The target is a prolyl 4-hydroxylase alpha subunit Fe(2+) 2OG dioxygenase domain-containing protein from Pseudomonadota.

Target sequence: MKKYQIVRNDFSIERKEPIFEFQLDEPEMDKLIIEEIDKVGDQQGHRTNAQCLMTYWQMWEYPGFKRFAKMFLDACDAVSRMQFDIRHQYQFVLKNLWGLKYTSGQITKPHDHWPAVYSCSYYITAPEGAPGLYFPEIKTKEGFGVEKKIKPGMLLIFPSMLRHEVREQPFEGYRYTVSSNAYVDYKS

Starting binder sequence: MRRIPMRLRGHDVDVELIPADPDDDDDDDLDGRYTVVFIVEADTADEAEEIADMAIDVLRLMLGS

A model of the two together, with the target as the first chain:
């Protein structure tokens, strides 16, 4: 193979901060996922940005997570086709899919998931006072930063380049979530 | 400005965004007009052009544009 330089002029960027919110009603899946997170336990030892209980990076062989993976992939496909006029055939693939369990005051440090395309957070439980998902880069009339309040069954899908974090907040109980990153795979 | 690495149909692509106005090179605000430069590993020029077209689509998804 040889390196080619291709140039495109007059490319316009107008970011629209596309955080997509879905409400799922999957009590059987949610119960399985909680059991699977609790059974697997902490596999990362707080060595990642997630300073809480975090499973293996690849949970898609567990039945509850497998069911969620299909729903997330279908949502990515729907969102991308509704938002953009993409001329080429593509599909989304997951390279990671993991569970998280927060107790009071536990955080996830600010980060992004470059070079994935879409990232998600799915909230199975949302105890009163538990932190939402904070996006420090979103511009508002008052400055920067938006926190998306969470509720059980809520699925957020957002661009993987968009930095996010879980801020420190006291609360009672457990905050169970699923996270994943979707990459584009073009068919030959 | 971030370089945007991609791998499309087994081809490596590096994407660089060059602001149309050099004074607008602000990493925190990507809005504006750009020249996009793709460095594409391919076997032919025609293949490289096709891969660059795919990379444009991926770039729009990644930037939410």

All structures and binding changes described here are computed predictions, not measurements.

## Step 1: R2N and L61F

The binder's loop residue R2 forms a salt bridge with target D112, and its helix residue L61 rests against target S80, F84, I86 and V117. For R2N with L61F, the model predicts essentially unaltered binding, so the starting design remains the running best.

The salt bridge disappears, as does the contact of binder P5 with target W114, while F61 additionally reaches target Y90, F92 and V184. Extra hydrophobic packing may offset the losses.

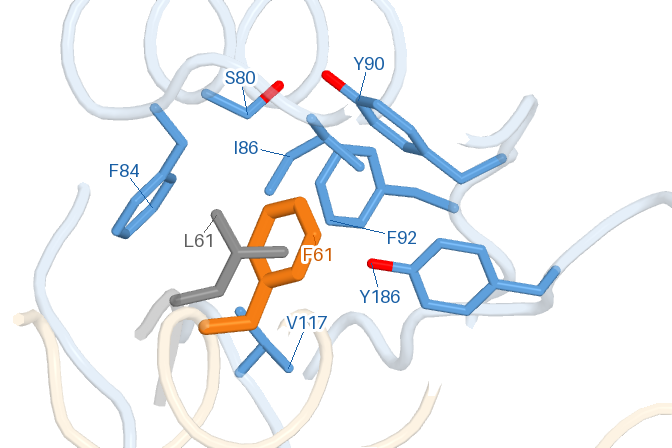
L61F among target F84, I86, Y90, F92 and V117, with the old side chain gray, the new one orange and target residues blue. Here and below, any dashes link polar atoms that lie close in one sampled model; the discussion ignores those that don't recur across predictions.

## Step 2: A45L and A48Q

On the binder's helix, A45 touches target Y4, and A48 touches target Y4 and I6. If A45L and A48Q were made, binding would probably be compromised, and neither is kept.

The model cannot place this variant reliably. Crowding against the target's strand is plausible, but either swap could be responsible.

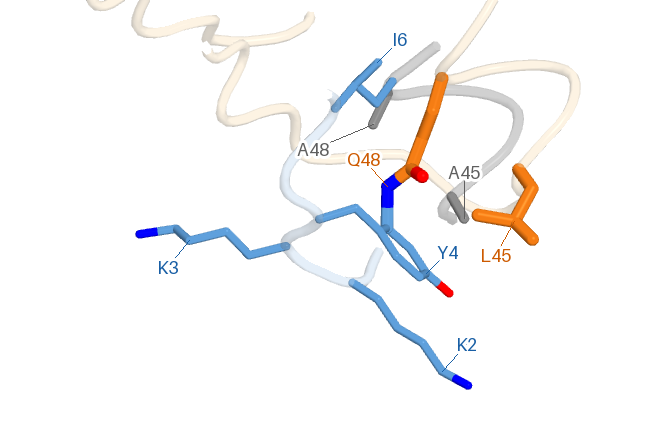
A48Q and A45L beside target K2, K3, Y4 and I6.

## Step 3: D31E, A48W and D57F

Binder loop residue D31 touches target E14 and hydrogen-bonds to the backbone of target R15. In the helix, A48 meets target Y4 and I6, while D57 touches target I86 and hydrogen-bonds to target H88. Benchmarked against the running best, the variant with D31E, A48W and D57F ranks far lower for predicted binding and is dropped.

No dependable pose emerges. Both variants that enlarge binder A48 fare poorly, hinting at limited room, though neither isolates that position.

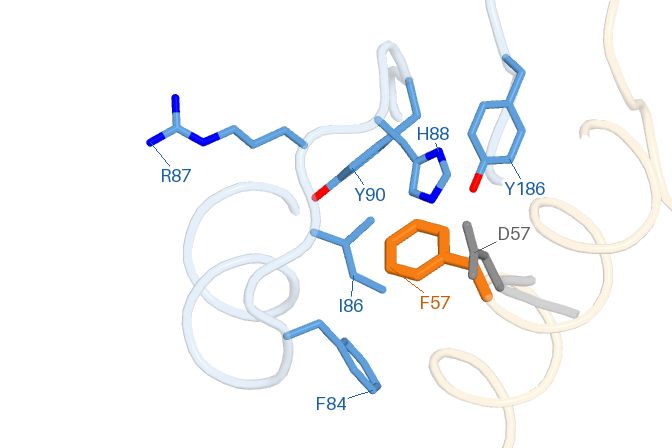
D57F near target F84, I86, H88 and Y90.

## Step 4: A45R and L61V

A45R lengthens the binder residue beside target Y4, and L61V shortens the one against target S80, F84, I86 and V117. Predicted affinity is about unaltered, and the running best stands.

R45 still touches target Y4 and adds a hydrogen bond to the backbone of target Q5, so a long side chain can fit here. V61 retains only target F84 and V117. The gain and loss may cancel.

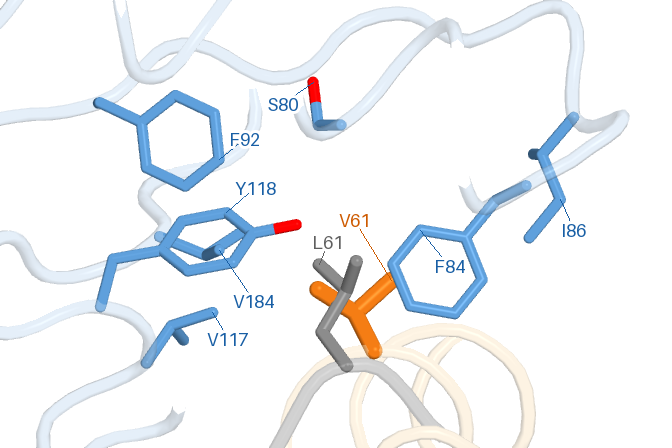
L61V among target S80, F84, I86 and V117.

## Step 5: A42L

A42, ending the binder's third strand, makes a backbone hydrogen bond with target K2 and lies against target Y4. The model predicts severely impaired binding for A42L, so alanine stays.

The variant has no trustworthy pose, but this swap alone causes the drop. Leucine is probably too bulky where the two backbones must approach closely.

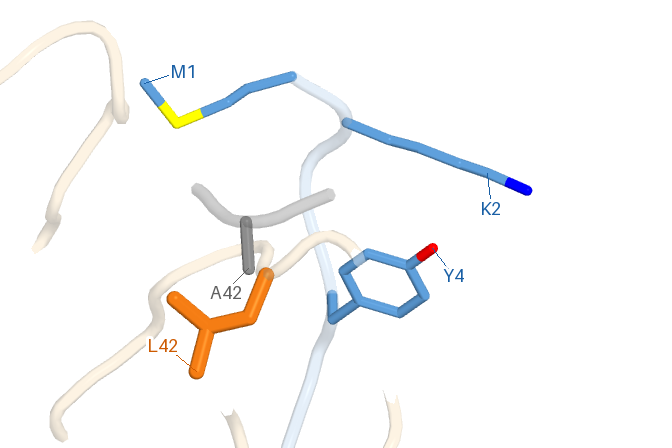
A42L laid onto the earlier design's pose, beside target M1, K2 and Y4.

## Step 6: L8R and Y34L

L8, in the binder's first strand, touches target Y186. Y34, in its third, pairs with the backbone of target D10 and F11 and leans on target I13. If L8R and Y34L were made, predicted binding would hardly move, and neither is adopted.

Binder R8 reaches target Y186 and S188. L34 loses the bond to target D10 but touches target F11 and I13, suggesting that leucine can supply much of the ring's hydrophobic contact.

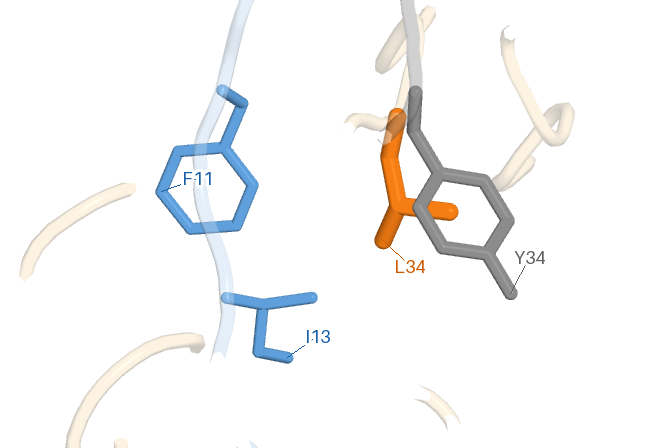
Y34L next to target F11 and I13.

## Step 7: L61R

L61R puts a charge where the binder's leucine meets target S80, F84, I86 and V117. Compared with the running best, it ranks lower for predicted binding and is discarded.

The model finds no convincing placement. Since variants with phenylalanine or valine here hold level, the likely problem is burying a charge in a mostly hydrophobic pocket.

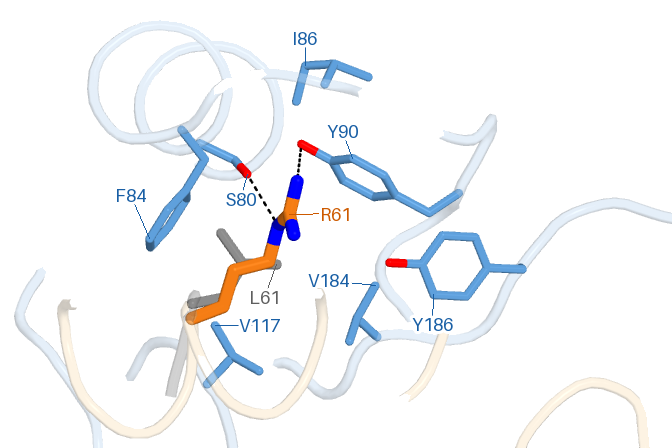
L61R among target F84, I86, Y90 and V117.

## Step 8: V36L

Midway along the binder's third strand, V36 pairs with the backbone of target R8 and touches target F11. Predicted affinity improves with V36L, which becomes the running best.

L36 keeps the same partners, while binder I56 and L59 lose touch with target F11. Leucine may fill the space beside that ring better, but the contacts do not explain the gain.

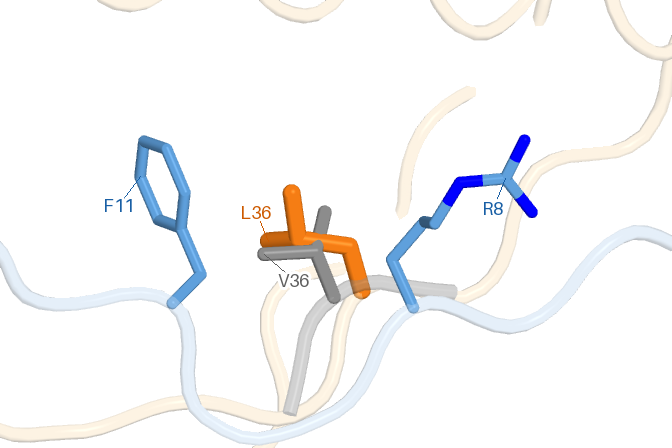
V36L beside target R8 and F11.

## Step 9: R33E, F38I and L61M

In the binder's third strand, R33 only grazes target D10, F11 and S12, while F38 pairs with the backbone of target I6 and touches target I6 and R8. Binder L61 now meets target F84, I86 and V117. The model predicts greatly improved binding for R33E, F38I and L61M together, and all three join the running best.

E33 touches and hydrogen-bonds to target S12, and I38 keeps only the backbone bond. M61 adds target Y90 and V184, perhaps because flexible methionine adapts to the pocket. No single swap can be credited.

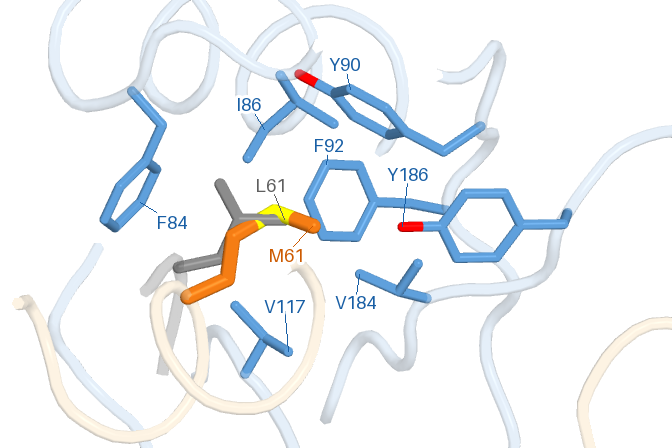
L61M among target F84, I86, Y90, V117 and V184.

## Step 10: D31W and D57F

Binder D31 touches target E14 and hydrogen-bonds to the backbone of target R15, while binder D57 touches target I86 and bonds to target H88. If D31W and D57F were made, binding would be expected to suffer badly, so both aspartates stay.

W31 lies against target I13, E14 and R15, and F57 against target F84, H88 and Y90. Both hydrogen bonds vanish, and binder M61 loses target I86. Aromatic bulk seems a poor substitute for these polar contacts.

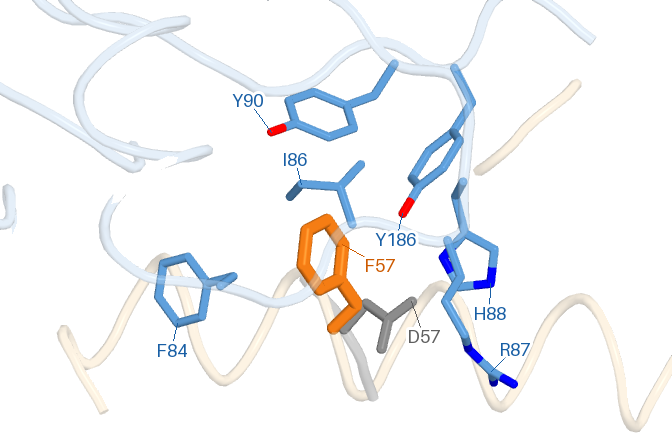
D57F beside target F84, I86, H88 and Y90.

## Step 11: L36W, E41Q and D43W

Binder L36 pairs with the backbone of target R8 and touches target R8 and F11. Farther along, E41 meets target K3, and loop residue D43 brushes target M1 and Y4. Against the running best, the variant with L36W, E41Q and D43W ranks far lower for predicted binding and is dropped.

Q41 hydrogen-bonds to target Q5, and W43 touches target M1 and K3. W36 reaches target F11 and I13 but loses its backbone bond, and binder Y34 loses its bond to target D10. Disrupted strand pairing probably outweighs the new contacts.

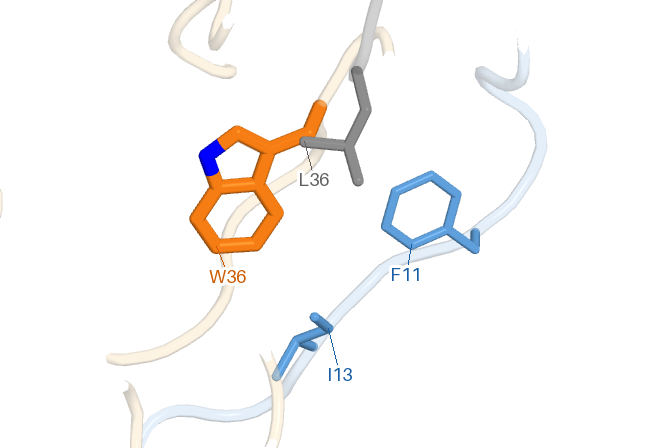
L36W near target F11 and I13, with the old binder laid onto the new pose.

## Step 12: R9K

R9K preserves the positive charge of a binder loop residue that rests on target Y186. Computed affinity is roughly unaltered, so arginine remains.

K9 touches target Y186 and S188, and its backbone bonds to target D185, while binder A45 loses a backbone bond to target Y4. Either long, basic side chain appears to serve.

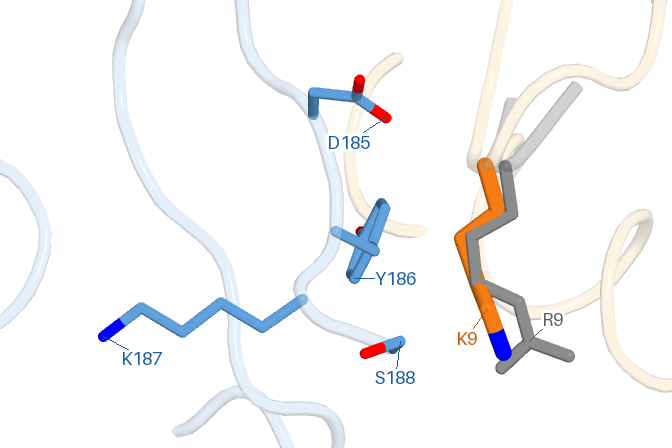
R9K alongside target D185, Y186, K187 and S188.

## Step 13: M1R, L36R and I38S

The binder's terminal M1 touches target W114 and M161. Its L36 and I38 pair with the backbone of target R8 and I6 respectively, and L36 also lies against target R8 and F11. The model predicts sharply impaired binding for M1R, L36R and I38S, and none is kept.

Both backbone bonds survive, and R1 gains a salt bridge with target D112. However, R36 sits near the likewise positive target R8, and binder E33 loses its bond to target S12. Repulsion is a likely contributor, and serine may also support the strand less well.

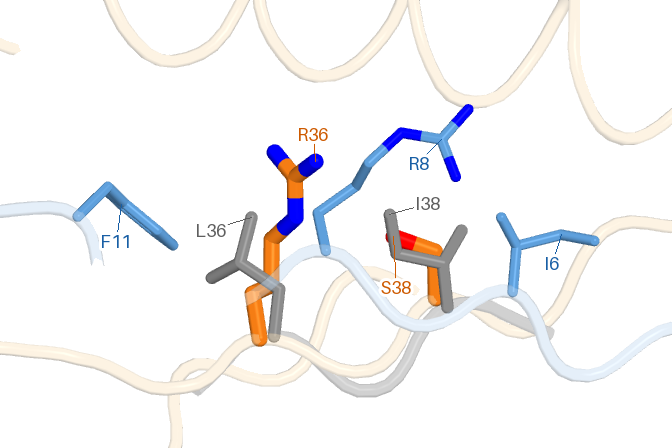
L36R and I38S beside target I6, R8 and F11.

## Step 14: T35V

T35, in the binder's third strand, hydrogen-bonds to target N9. If T35V were made, binding would be expected to weaken, so threonine stays.

V35 merely skims target V7, R8 and N9, and binder Y34 loses its backbone bond to target D10. Valine has nearly threonine's shape, which points to the missing hydroxyl as the cause.

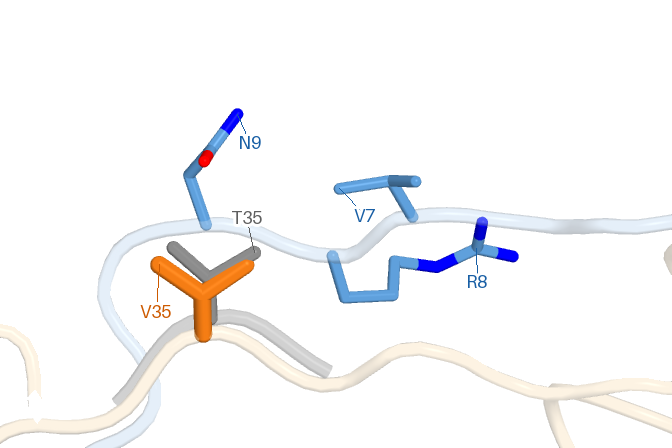
T35V next to target V7, R8 and N9.

## Step 15: D43N and M62R

Binder D43 hardly reaches target M1 and Y4, while M62, near the end of the binder's helix, rests on target W114 and P115. Benchmarked against the running best, D43N with M62R ranks higher for predicted binding, and both swaps are carried forward.

N43 remains peripheral. R62 keeps both contacts and adds a hydrogen bond to the backbone of target P115. Arginine's stem can pack while its tip donates a bond, a plausible source of the gain, although D43N may contribute.

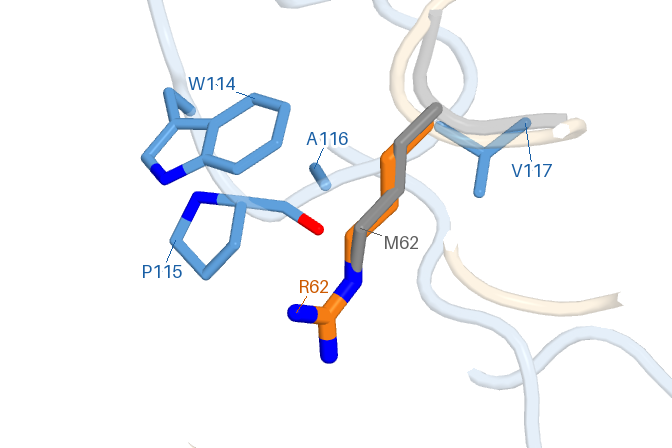
M62R beside target W114, P115, A116 and V117.

## Step 16: M1V, E41I and A42E

Binder M1 touches target W114, and binder E41 touches target M1 and K3. Binder A42 pairs with target K2 and meets target Y4. Predicted affinity is compromised by M1V, E41I and A42E, leaving the running best unchanged.

I41 and E42 keep their partners, but V1 has no lasting contact, binder H11 loses target M1, and binder M54 loses its backbone bond to target Y186. These losses may matter, as may the extra bulk at binder position 42.

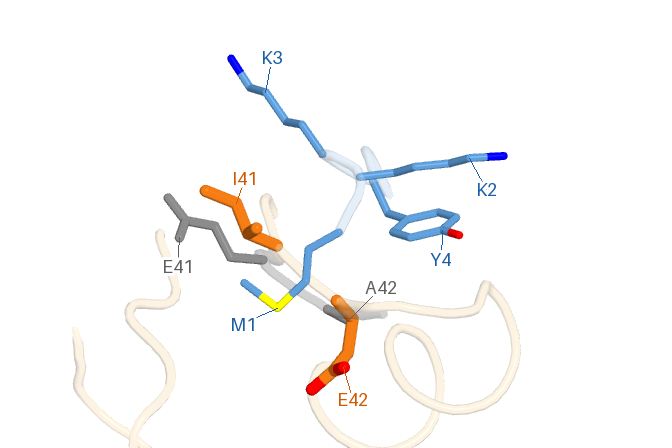
E41I and A42E alongside target M1, K2, K3 and Y4.

## Step 17: A45R and E49V

On the binder's helix, A45 touches target Y4, while E49 touches target I6 and forms a salt bridge with target R8. The model predicts about the same binding for A45R with E49V, and neither is adopted.

R45 stays against target Y4, while V49 scarcely reaches target I6 or R8. The lost salt bridge may be dispensable because binder D53 also pairs with target R8 in the running best.

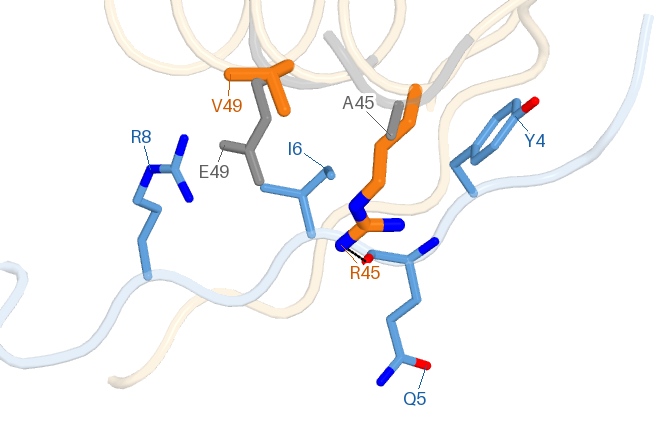
A45R and E49V near target Y4, Q5, I6 and R8.

## Step 18: Y34K and R60Q

Binder Y34 pairs with the backbone of target D10 and F11 and covers target F11 and I13. R60, on the binder's helix, also touches target F11. If Y34K and R60Q were made, predicted binding would fall, so both are left out.

K34 retains the backbone bonds and target I13 but stops packing against target F11, which Q60 still touches. Leucine at position 34 did pack there in a variant that held level, so lost hydrophobic cover is a reasonable, though unisolated, explanation.

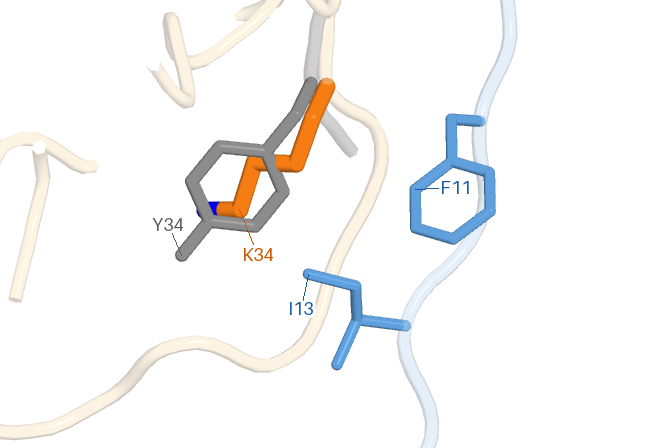
Y34K beside target F11 and I13.

## What this target wants

The overall best design carries R33E, V36L, F38I, D43N, L61M and M62R. Its predicted binding is far better than the start's, and its interface is modelled with confidence.

Final binder sequence: MRRIPMRLRGHDVDVELIPADPDDDDDDDLDGEYTLVIIVEANTADEAEEIADMAIDVLRMRLGS

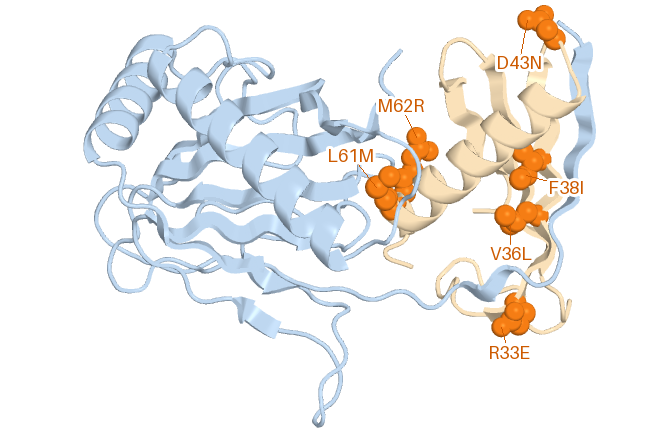
The final complex, with the target pale blue, the binder pale orange and side chains that differ from the start as orange spheres.

The predictions favor a binder whose residues 32 to 42 pair, backbone to backbone, with the target from K2 to I13. Along this strand they favor leucine at 36 and a hydrophobic side chain at 34, both against target F11, a hydroxyl at 35 for target N9, and a small alanine at 42. Glutamate at 33, bonding to target S12, and isoleucine at 38 are supported only as part of a combination.

On the binder's helix, the predictions favor a hydrophobic residue at 61 for the target pocket of F84, I86, Y90, V117 and V184, with methionine in the best design. Arginine at 62 appears to suit target W114 and P115. Combined swaps also suggest keeping binder 48 small and the aspartates at 31 and 57, whereas 8, 9, 45 and 49 seem more tolerant.

The predictions argue against a positive charge at binder 61 and added bulk at 42. Less directly, they disfavor arginine at 36 beside target R8, and large aromatics that gain contact at the cost of hydrogen bonds.